Client: The target is a DUF5615 domain-containing protein from Terriglobia, possibly just one domain of it: MKSSQQFTNEEDLVELSKQGYFTIMLDENLRVLEAALEDDGFKVVVPHPGLKDETLKRQARGWAILTKNSRDFIDEAVRYDYDVIGIEDIKFVDGKTDRTNETVRKISSAVRRSQLATRKGNFSLKIRDNGSFHLEQLV

The starting nanobody, numbered sequentially along its chain, is: QVQLVESGGGLVQPRGSLRLSCAASGFTGNPYSMSWYRQAPGKEREMVSTIQIATELTNYSDSVKGRFTISRDNAKNTVYLHMNSLKPEDTAVYYCNAEKGDLNPWGQGTQVTVSS

Co-folded model of the target and the binder:
Amino acid sequence: MKSSQQFTNEEDLVELSKQGYFTIMLDENLRVLEAALEDDGFKVVVPHPGLKDETLKRQARGWAILTKNSRDFIDEAVRYDYDVIGIEDIKFVDGKTDRTNETVRKISSAVRRSQLATRKGNFSLKIRDNGSFHLEQLV
Amino acid sequence: QVQLVESGGGLVQPRGSLRLSCAASGFTGNPYSMSWYRQAPGKEREMVSTIQIATELTNYSDSVKGRFTISRDNAKNTVYLHMNSLKPEDTAVYYCNAEKGDLNPWGQGTQVTVSS
């Protein structure tokens, strides 16, 4: 079983999906959250820089894309079979340790309370700055 | 140093019950998963059950579904395997395993023997 290291080929990504881990793929500019998410016990994938959105969406099959730009991913989530975790409403100003850890705690709490990892279908989980969330099934 | 220590194995009659424990120490943060495997004499080690720590998602092999339950005690960093309706074919050494990044430690194992 391979870890949450960066993966650039489809064979590695398929291996992780087959093992049934709930996996978070980080959108561009959220790499700063990788270590804190991993410390909370998530499987995390960081795609290579410069991947086009369509390629990234195909690689995210069976996973959740964590993003500050949910609208870039929601319309195709059913087609490519992924979930969307949107944090655009969280005030995440810089890489300061306290703000990073607080953001990850909100993500971890929302994923558990929404039961996102156990749900069949494709979902958008939008997390607000106060830690509340909205879960919507996508069609 | 990361260590996994299993306990709770023993001799039990068919249709009996047993609880195994796996205590984890030495991790920085949480592992991605903790799992139980077993190995019977002359057979390859096989997965029994897995729990993903961040989501608490659980998985079971077909041979144990409905009879075994994996659970976790957040306060003690300990994972349990509750085994019910035990059969002679469940006789094996049971191993605890954890995965975090490149770390994939195993415990030393605990023997479970189901015999009349």

Consultant: Every structure and outcome here comes from computational prediction, and none is confirmed by experiment.

Client: What happens with L to F at position 57 of the binder?

Consultant: L57, in CDR2, only grazes the target's G20, A117 and T118. Predicted binding is about the same, so the baseline, meaning the best design so far, stays. F57 rests against G20 and T118 in a shifted pose, suggesting room for a larger hydrophobic group but little reward.

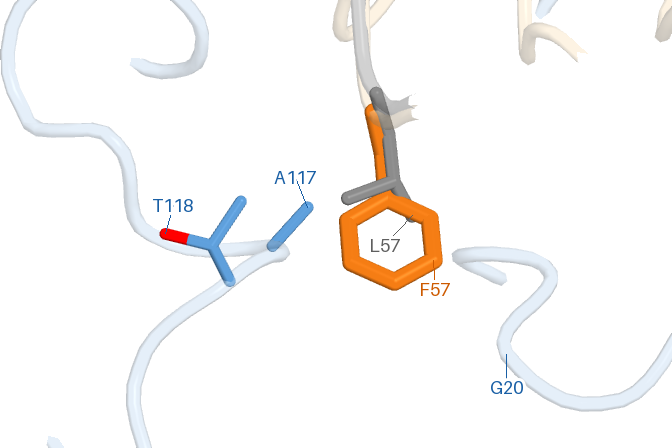
L to F at position 57 near the target's G20, A117 and T118, with the old side chain gray, the new one orange and target residues blue. Here and below, any dashes link polar atoms that lie close in one sampled model; the discussion ignores those that don't recur across predictions.

Client: And K to R at position 100?

Consultant: K100, in CDR3, forms a salt bridge with the target's D39. With arginine, predicted binding is weaker, and we keep lysine. The variant has no reliable placement on the target. Since the charge is preserved, arginine's broader tip may be the difficulty.

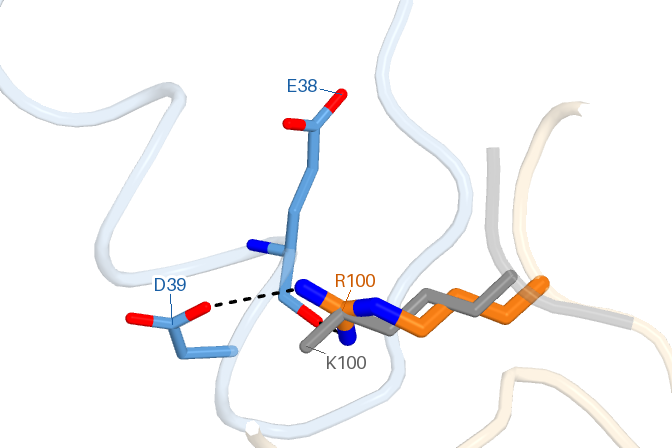
K to R at position 100, with the target's E38 and D39.

Client: How does N to S at position 30 fare?

Consultant: N30, in CDR1, hydrogen bonds to the target's D39, backbone to backbone. Predicted binding is essentially unchanged, as is the baseline. S30 keeps that bond, which needs no particular side chain, and elsewhere the binder's D102 picks up a contact with the target's M1.

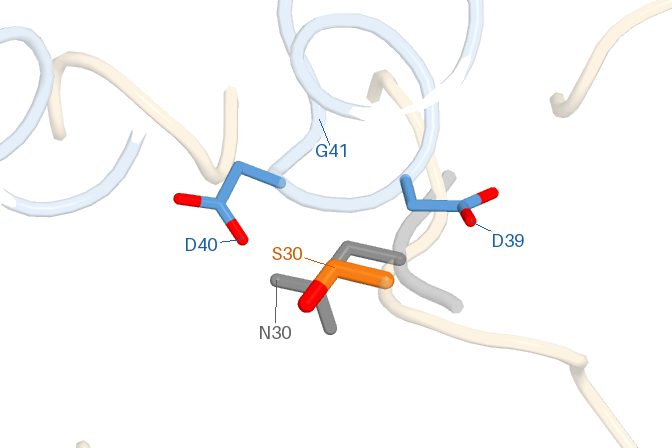
N to S at position 30 beside the target's D39, D40 and G41.

Client: What about D to I at position 102?

Consultant: In the baseline, this CDR3 aspartate has no consistent contact with the target. Even so, the substitution makes predicted binding weaker and is dropped. The variant cannot be placed with confidence, and the contacts do not explain the loss.

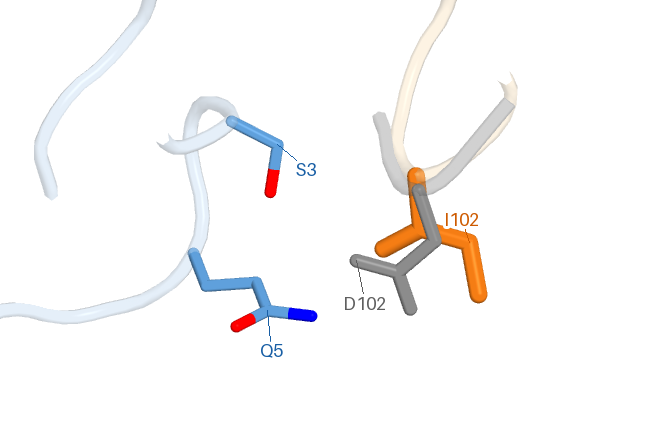
D to I at position 102 in an overlay, with the target's S3 and Q5.

Client: What does G to D at position 29 do?

Consultant: G29, in CDR1, brushes the target's D39. Predicted binding is far weaker, so glycine stays. No dependable pose emerges, but an acid next to D39 could be repelled, and the loop may also need glycine's flexibility.

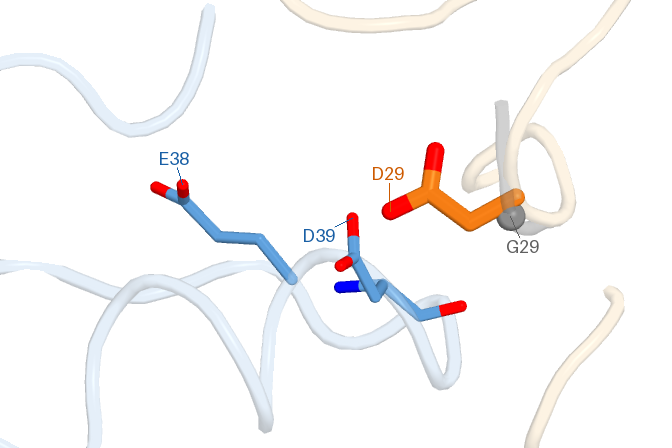
G to D at position 29 in an overlay, with the target's E38 and D39.

Client: How about T to I at position 55?

Consultant: T55, in CDR2, lies against the target's F22 and A117. Predicted binding is stronger, and this becomes the baseline. The pose shifts, I55 nestles against F22, F42 and V111, and the binder's A54 gains a backbone hydrogen bond to the target's S108. Replacing threonine's hydroxyl with hydrocarbon probably suits this nonpolar patch.

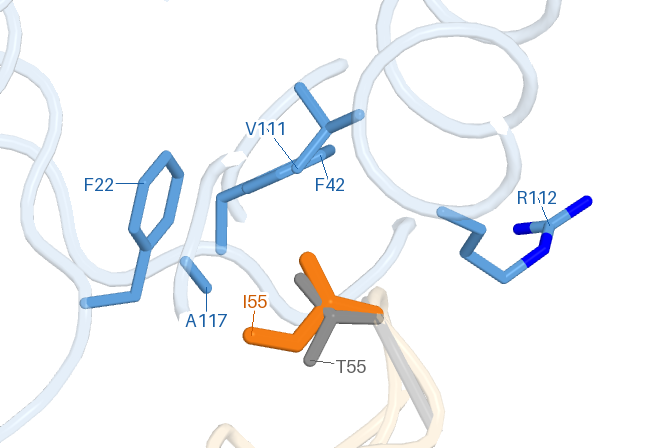
T to I at position 55 in an overlay, with the target's F22, F42, V111, R112 and A117.

Client: What comes of I to V at position 53?

Consultant: I53, also in CDR2, makes only glancing contact with the target's D40. There is no real change in predicted binding, and we keep isoleucine. The pose moves and the shorter V53 has no steady partner, so that light touch apparently contributes little.

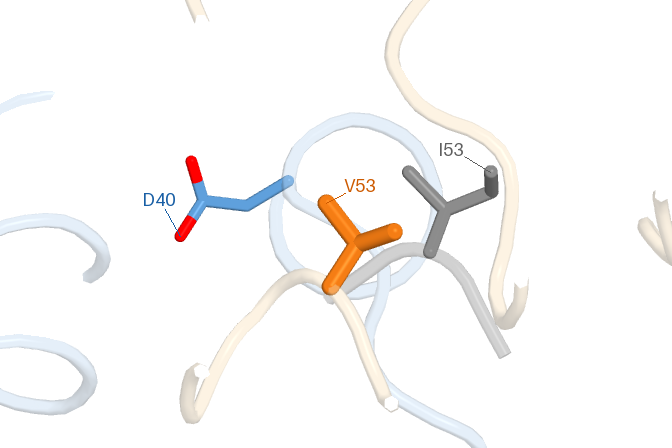
I to V at position 53 near the target's D40.

Client: And Y to G at position 32?

Consultant: The ring of Y32, in CDR1, sits against the target's Y21, F42 and K43. Predicted binding becomes far weaker, and tyrosine stays. The variant's position on the target is uncertain. Removing the whole side chain likely takes away an important packing surface and may loosen the loop.

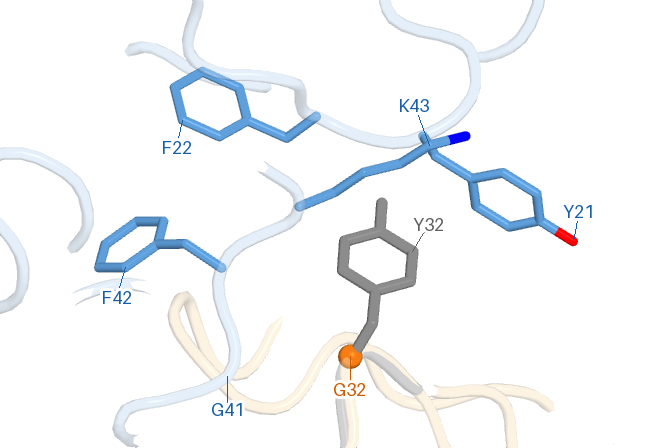
Y to G at position 32 in an overlay, with the target's Y21, F42 and K43.

Client: What happens with A to Y at position 54?

Consultant: A54, in CDR2, fits against the target's G41 and F42, while its backbone hydrogen bonds to S108 and R112. Tyrosine leaves predicted binding far weaker and is not kept. There is no trustworthy pose to inspect, but where the backbone comes this close to the target, a large ring probably has no room.

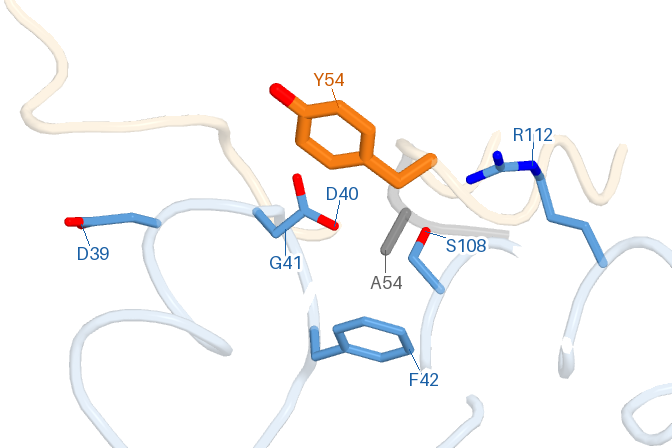
A to Y at position 54 in an overlay, with the target's G41, F42, S108 and R112.

Client: What about Y to F at position 32?

Consultant: The baseline's Y32 still meets the target's Y21, F42 and K43. Predicted binding holds about level, so the baseline stands. In a shifted pose, F32 retains Y21 and K43 but not F42. Taken with the glycine result, this suggests that the ring matters much more than the hydroxyl.

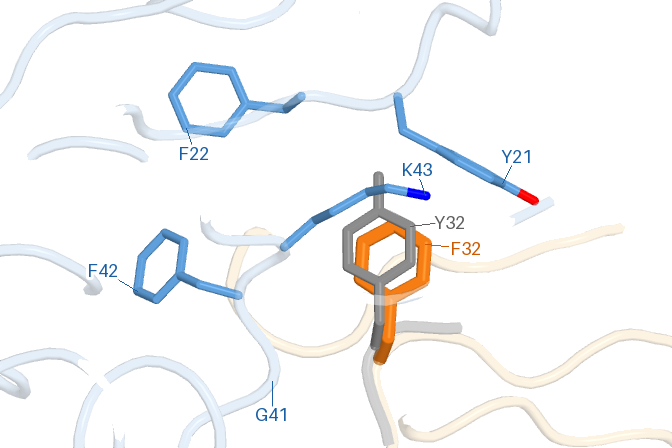
Y to F at position 32, with the target's Y21, F42 and K43.

Client: How does N to R at position 30 turn out?

Consultant: In the present baseline, N30 has its backbone bond to the target's D39, and it also touches D40 and hydrogen bonds to that residue's backbone. This step gives stronger predicted binding, and R30 joins I55 in the baseline. Arginine keeps the D39 bond and lies along D40, forming a salt bridge with it. As the pose shifts, the binder's K100 gains a hydrogen bond to the backbone of the target's E38, while A54 loses its bond to the target's R112. The likely benefit is a positive charge beside an acidic stretch, something serine does not supply.

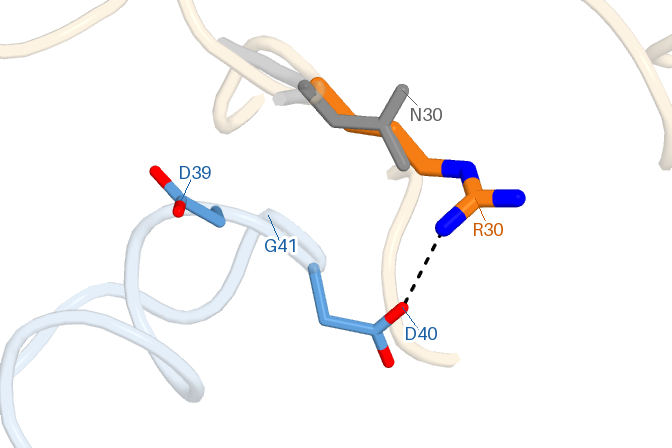
N to R at position 30, with the target's D39, D40 and G41.

Client: And I to Y at position 55?

Consultant: I55 occupies the patch formed by the target's F22, F42 and V111. Predicted binding is far weaker with tyrosine, so isoleucine remains. The variant has no convincing pose. A long, rigid ring with a polar tip probably fits poorly where a compact hydrocarbon does well.

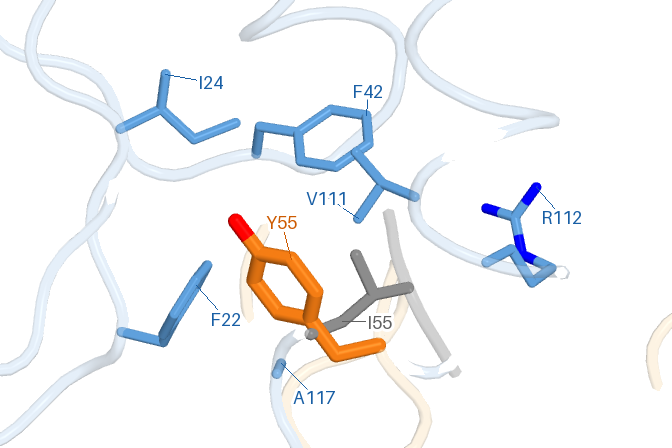
I to Y at position 55, with the target's F22, F42 and V111.

Client: What does A to Y at position 54 do on this baseline?

Consultant: A54 still adjoins the target's G41 and F42, with its backbone now bonded only to S108. Again predicted binding is far weaker, and alanine stays. The placement is unreliable here too, and the same result on both baselines supports the inference that space is tight.

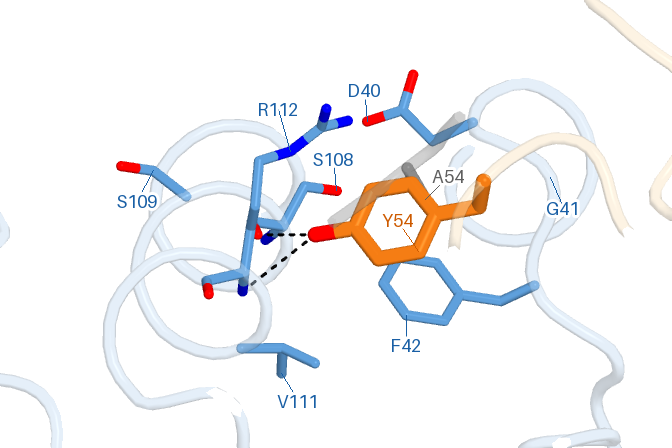
A to Y at position 54, with the target's G41, F42, S108 and R112.

Client: How about Y to W at position 32?

Consultant: At this point Y32 leans on the target's F42 and K43. Predicted binding is far stronger, and W32 enters the baseline alongside R30 and I55. Tryptophan lies against Y21 and K43. Phenylalanine reaches those same partners on an earlier baseline without a gain, so the partners alone do not explain the result. The broader indole ring may cover them more fully.

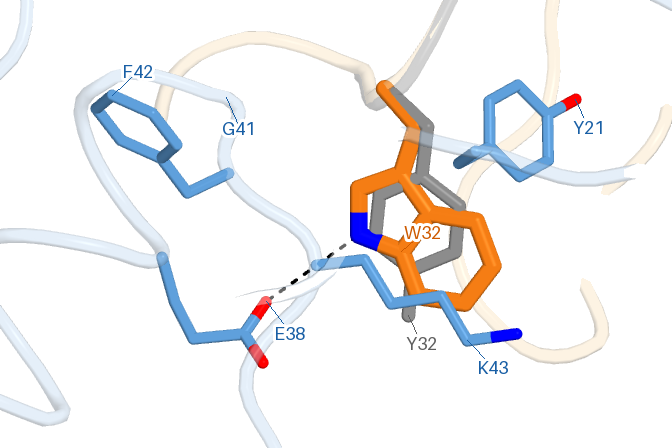
Y to W at position 32 in an overlay, with the target's Y21, F42 and K43.

Client: What comes of G to E at position 29?

Consultant: G29 remains in faint contact with the target's D39. The result is far weaker predicted binding, and we keep glycine. The pose changes, with E29 pressed against D39, negative charge beside negative charge. Repulsion would account for both acidic substitutions here, though a need for glycine itself would too.

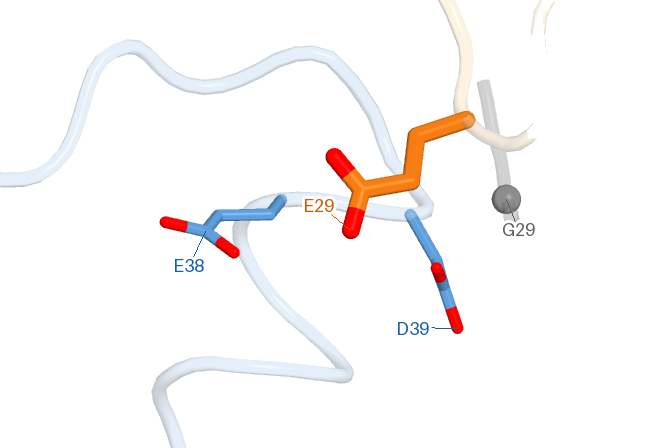
G to E at position 29, with the target's E38 and D39.

Client: And L to G at position 57?

Consultant: L57 now rests on the target's T118. Without its side chain, predicted binding is far weaker, so leucine stays. G57 makes no lasting contact, and the pose shifts. The binder's A54 regains its backbone bond to the target's R112, but the binder's R72 also comes close to that like-charged residue. Leucine may both provide packing and help hold a favorable orientation.

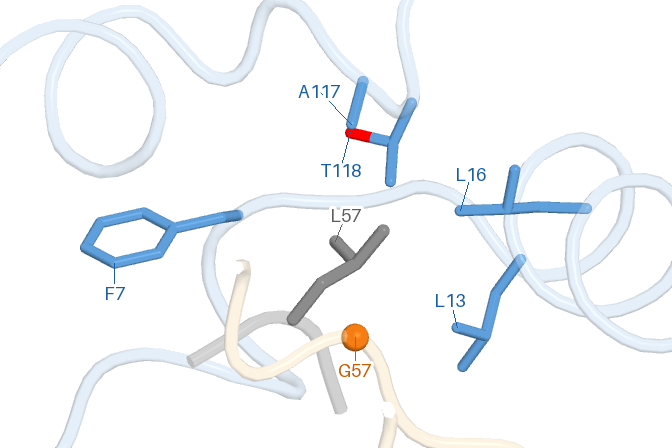
L to G at position 57, with the target's L16, A117 and T118.

Client: What happens with L to R at position 57?

Consultant: The starting point is again L57 against the target's T118. Arginine makes predicted binding far weaker, and the baseline is retained. R57 hydrogen bonds to the backbone of the target's A117, but the pose moves and again brings the binder's R72 near the target's R112. Since phenylalanine is tolerated in the starting design, this position seems to prefer hydrophobic bulk, which a hydrogen bond does not replace.

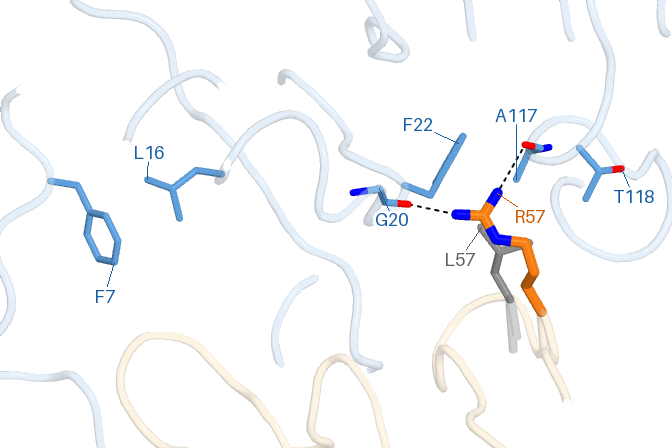
L to R at position 57, with the target's G20, F22, A117 and T118.

Client: Which design is best overall?

Consultant: The one combining T to I at position 55, N to R at position 30 and Y to W at position 32. Its predicted binding is far stronger than the starting design's, and its interface is modelled with confidence.

Its sequence is: QVQLVESGGGLVQPRGSLRLSCAASGFTGRPWSMSWYRQAPGKEREMVSTIQIAIELTNYSDSVKGRFTISRDNAKNTVYLHMNSLKPEDTAVYYCNAEKGDLNPWGQGTQVTVSS

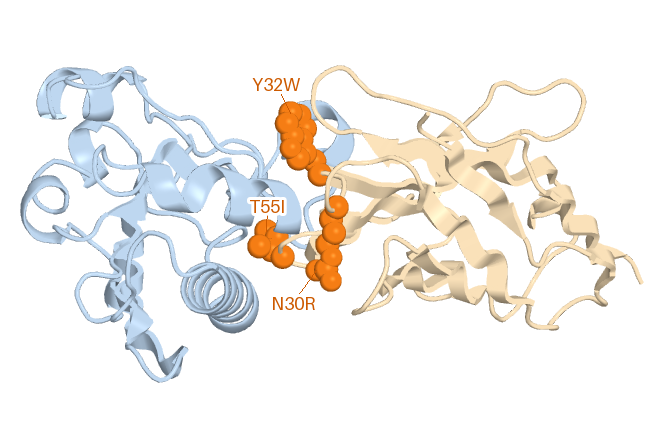
The whole final complex, with the target pale blue, the binder pale orange and the side chains that differ from the start as orange spheres.

Client: So what does this target want from a binder?

Consultant: The predictions favor an interface carried mainly by CDR1 and CDR2. At binder position 32 they favor a broad aromatic, best of all tryptophan, against the target's Y21 and K43. Position 55 suits a compact hydrophobe such as isoleucine for the target's F22, F42 and V111. Position 30 suits arginine, pairing with the target's D40 while its backbone bonds to D39. Small residues are favored at 29 and 54, namely glycine and alanine, along with a hydrophobic side chain at 57 and lysine at 100.

Around these, the binder's S33 and E99 hydrogen bond to the target's Y21, its Q52 bonds to the backbone of the target's F22, and its E56 forms a salt bridge with the target's R112. No step varies them, so their importance is uncertain.

The predictions argue against acids at binder position 29, tyrosine at 54 or 55, glycine at 32 or 57, arginine at 57 or 100, and isoleucine at 102.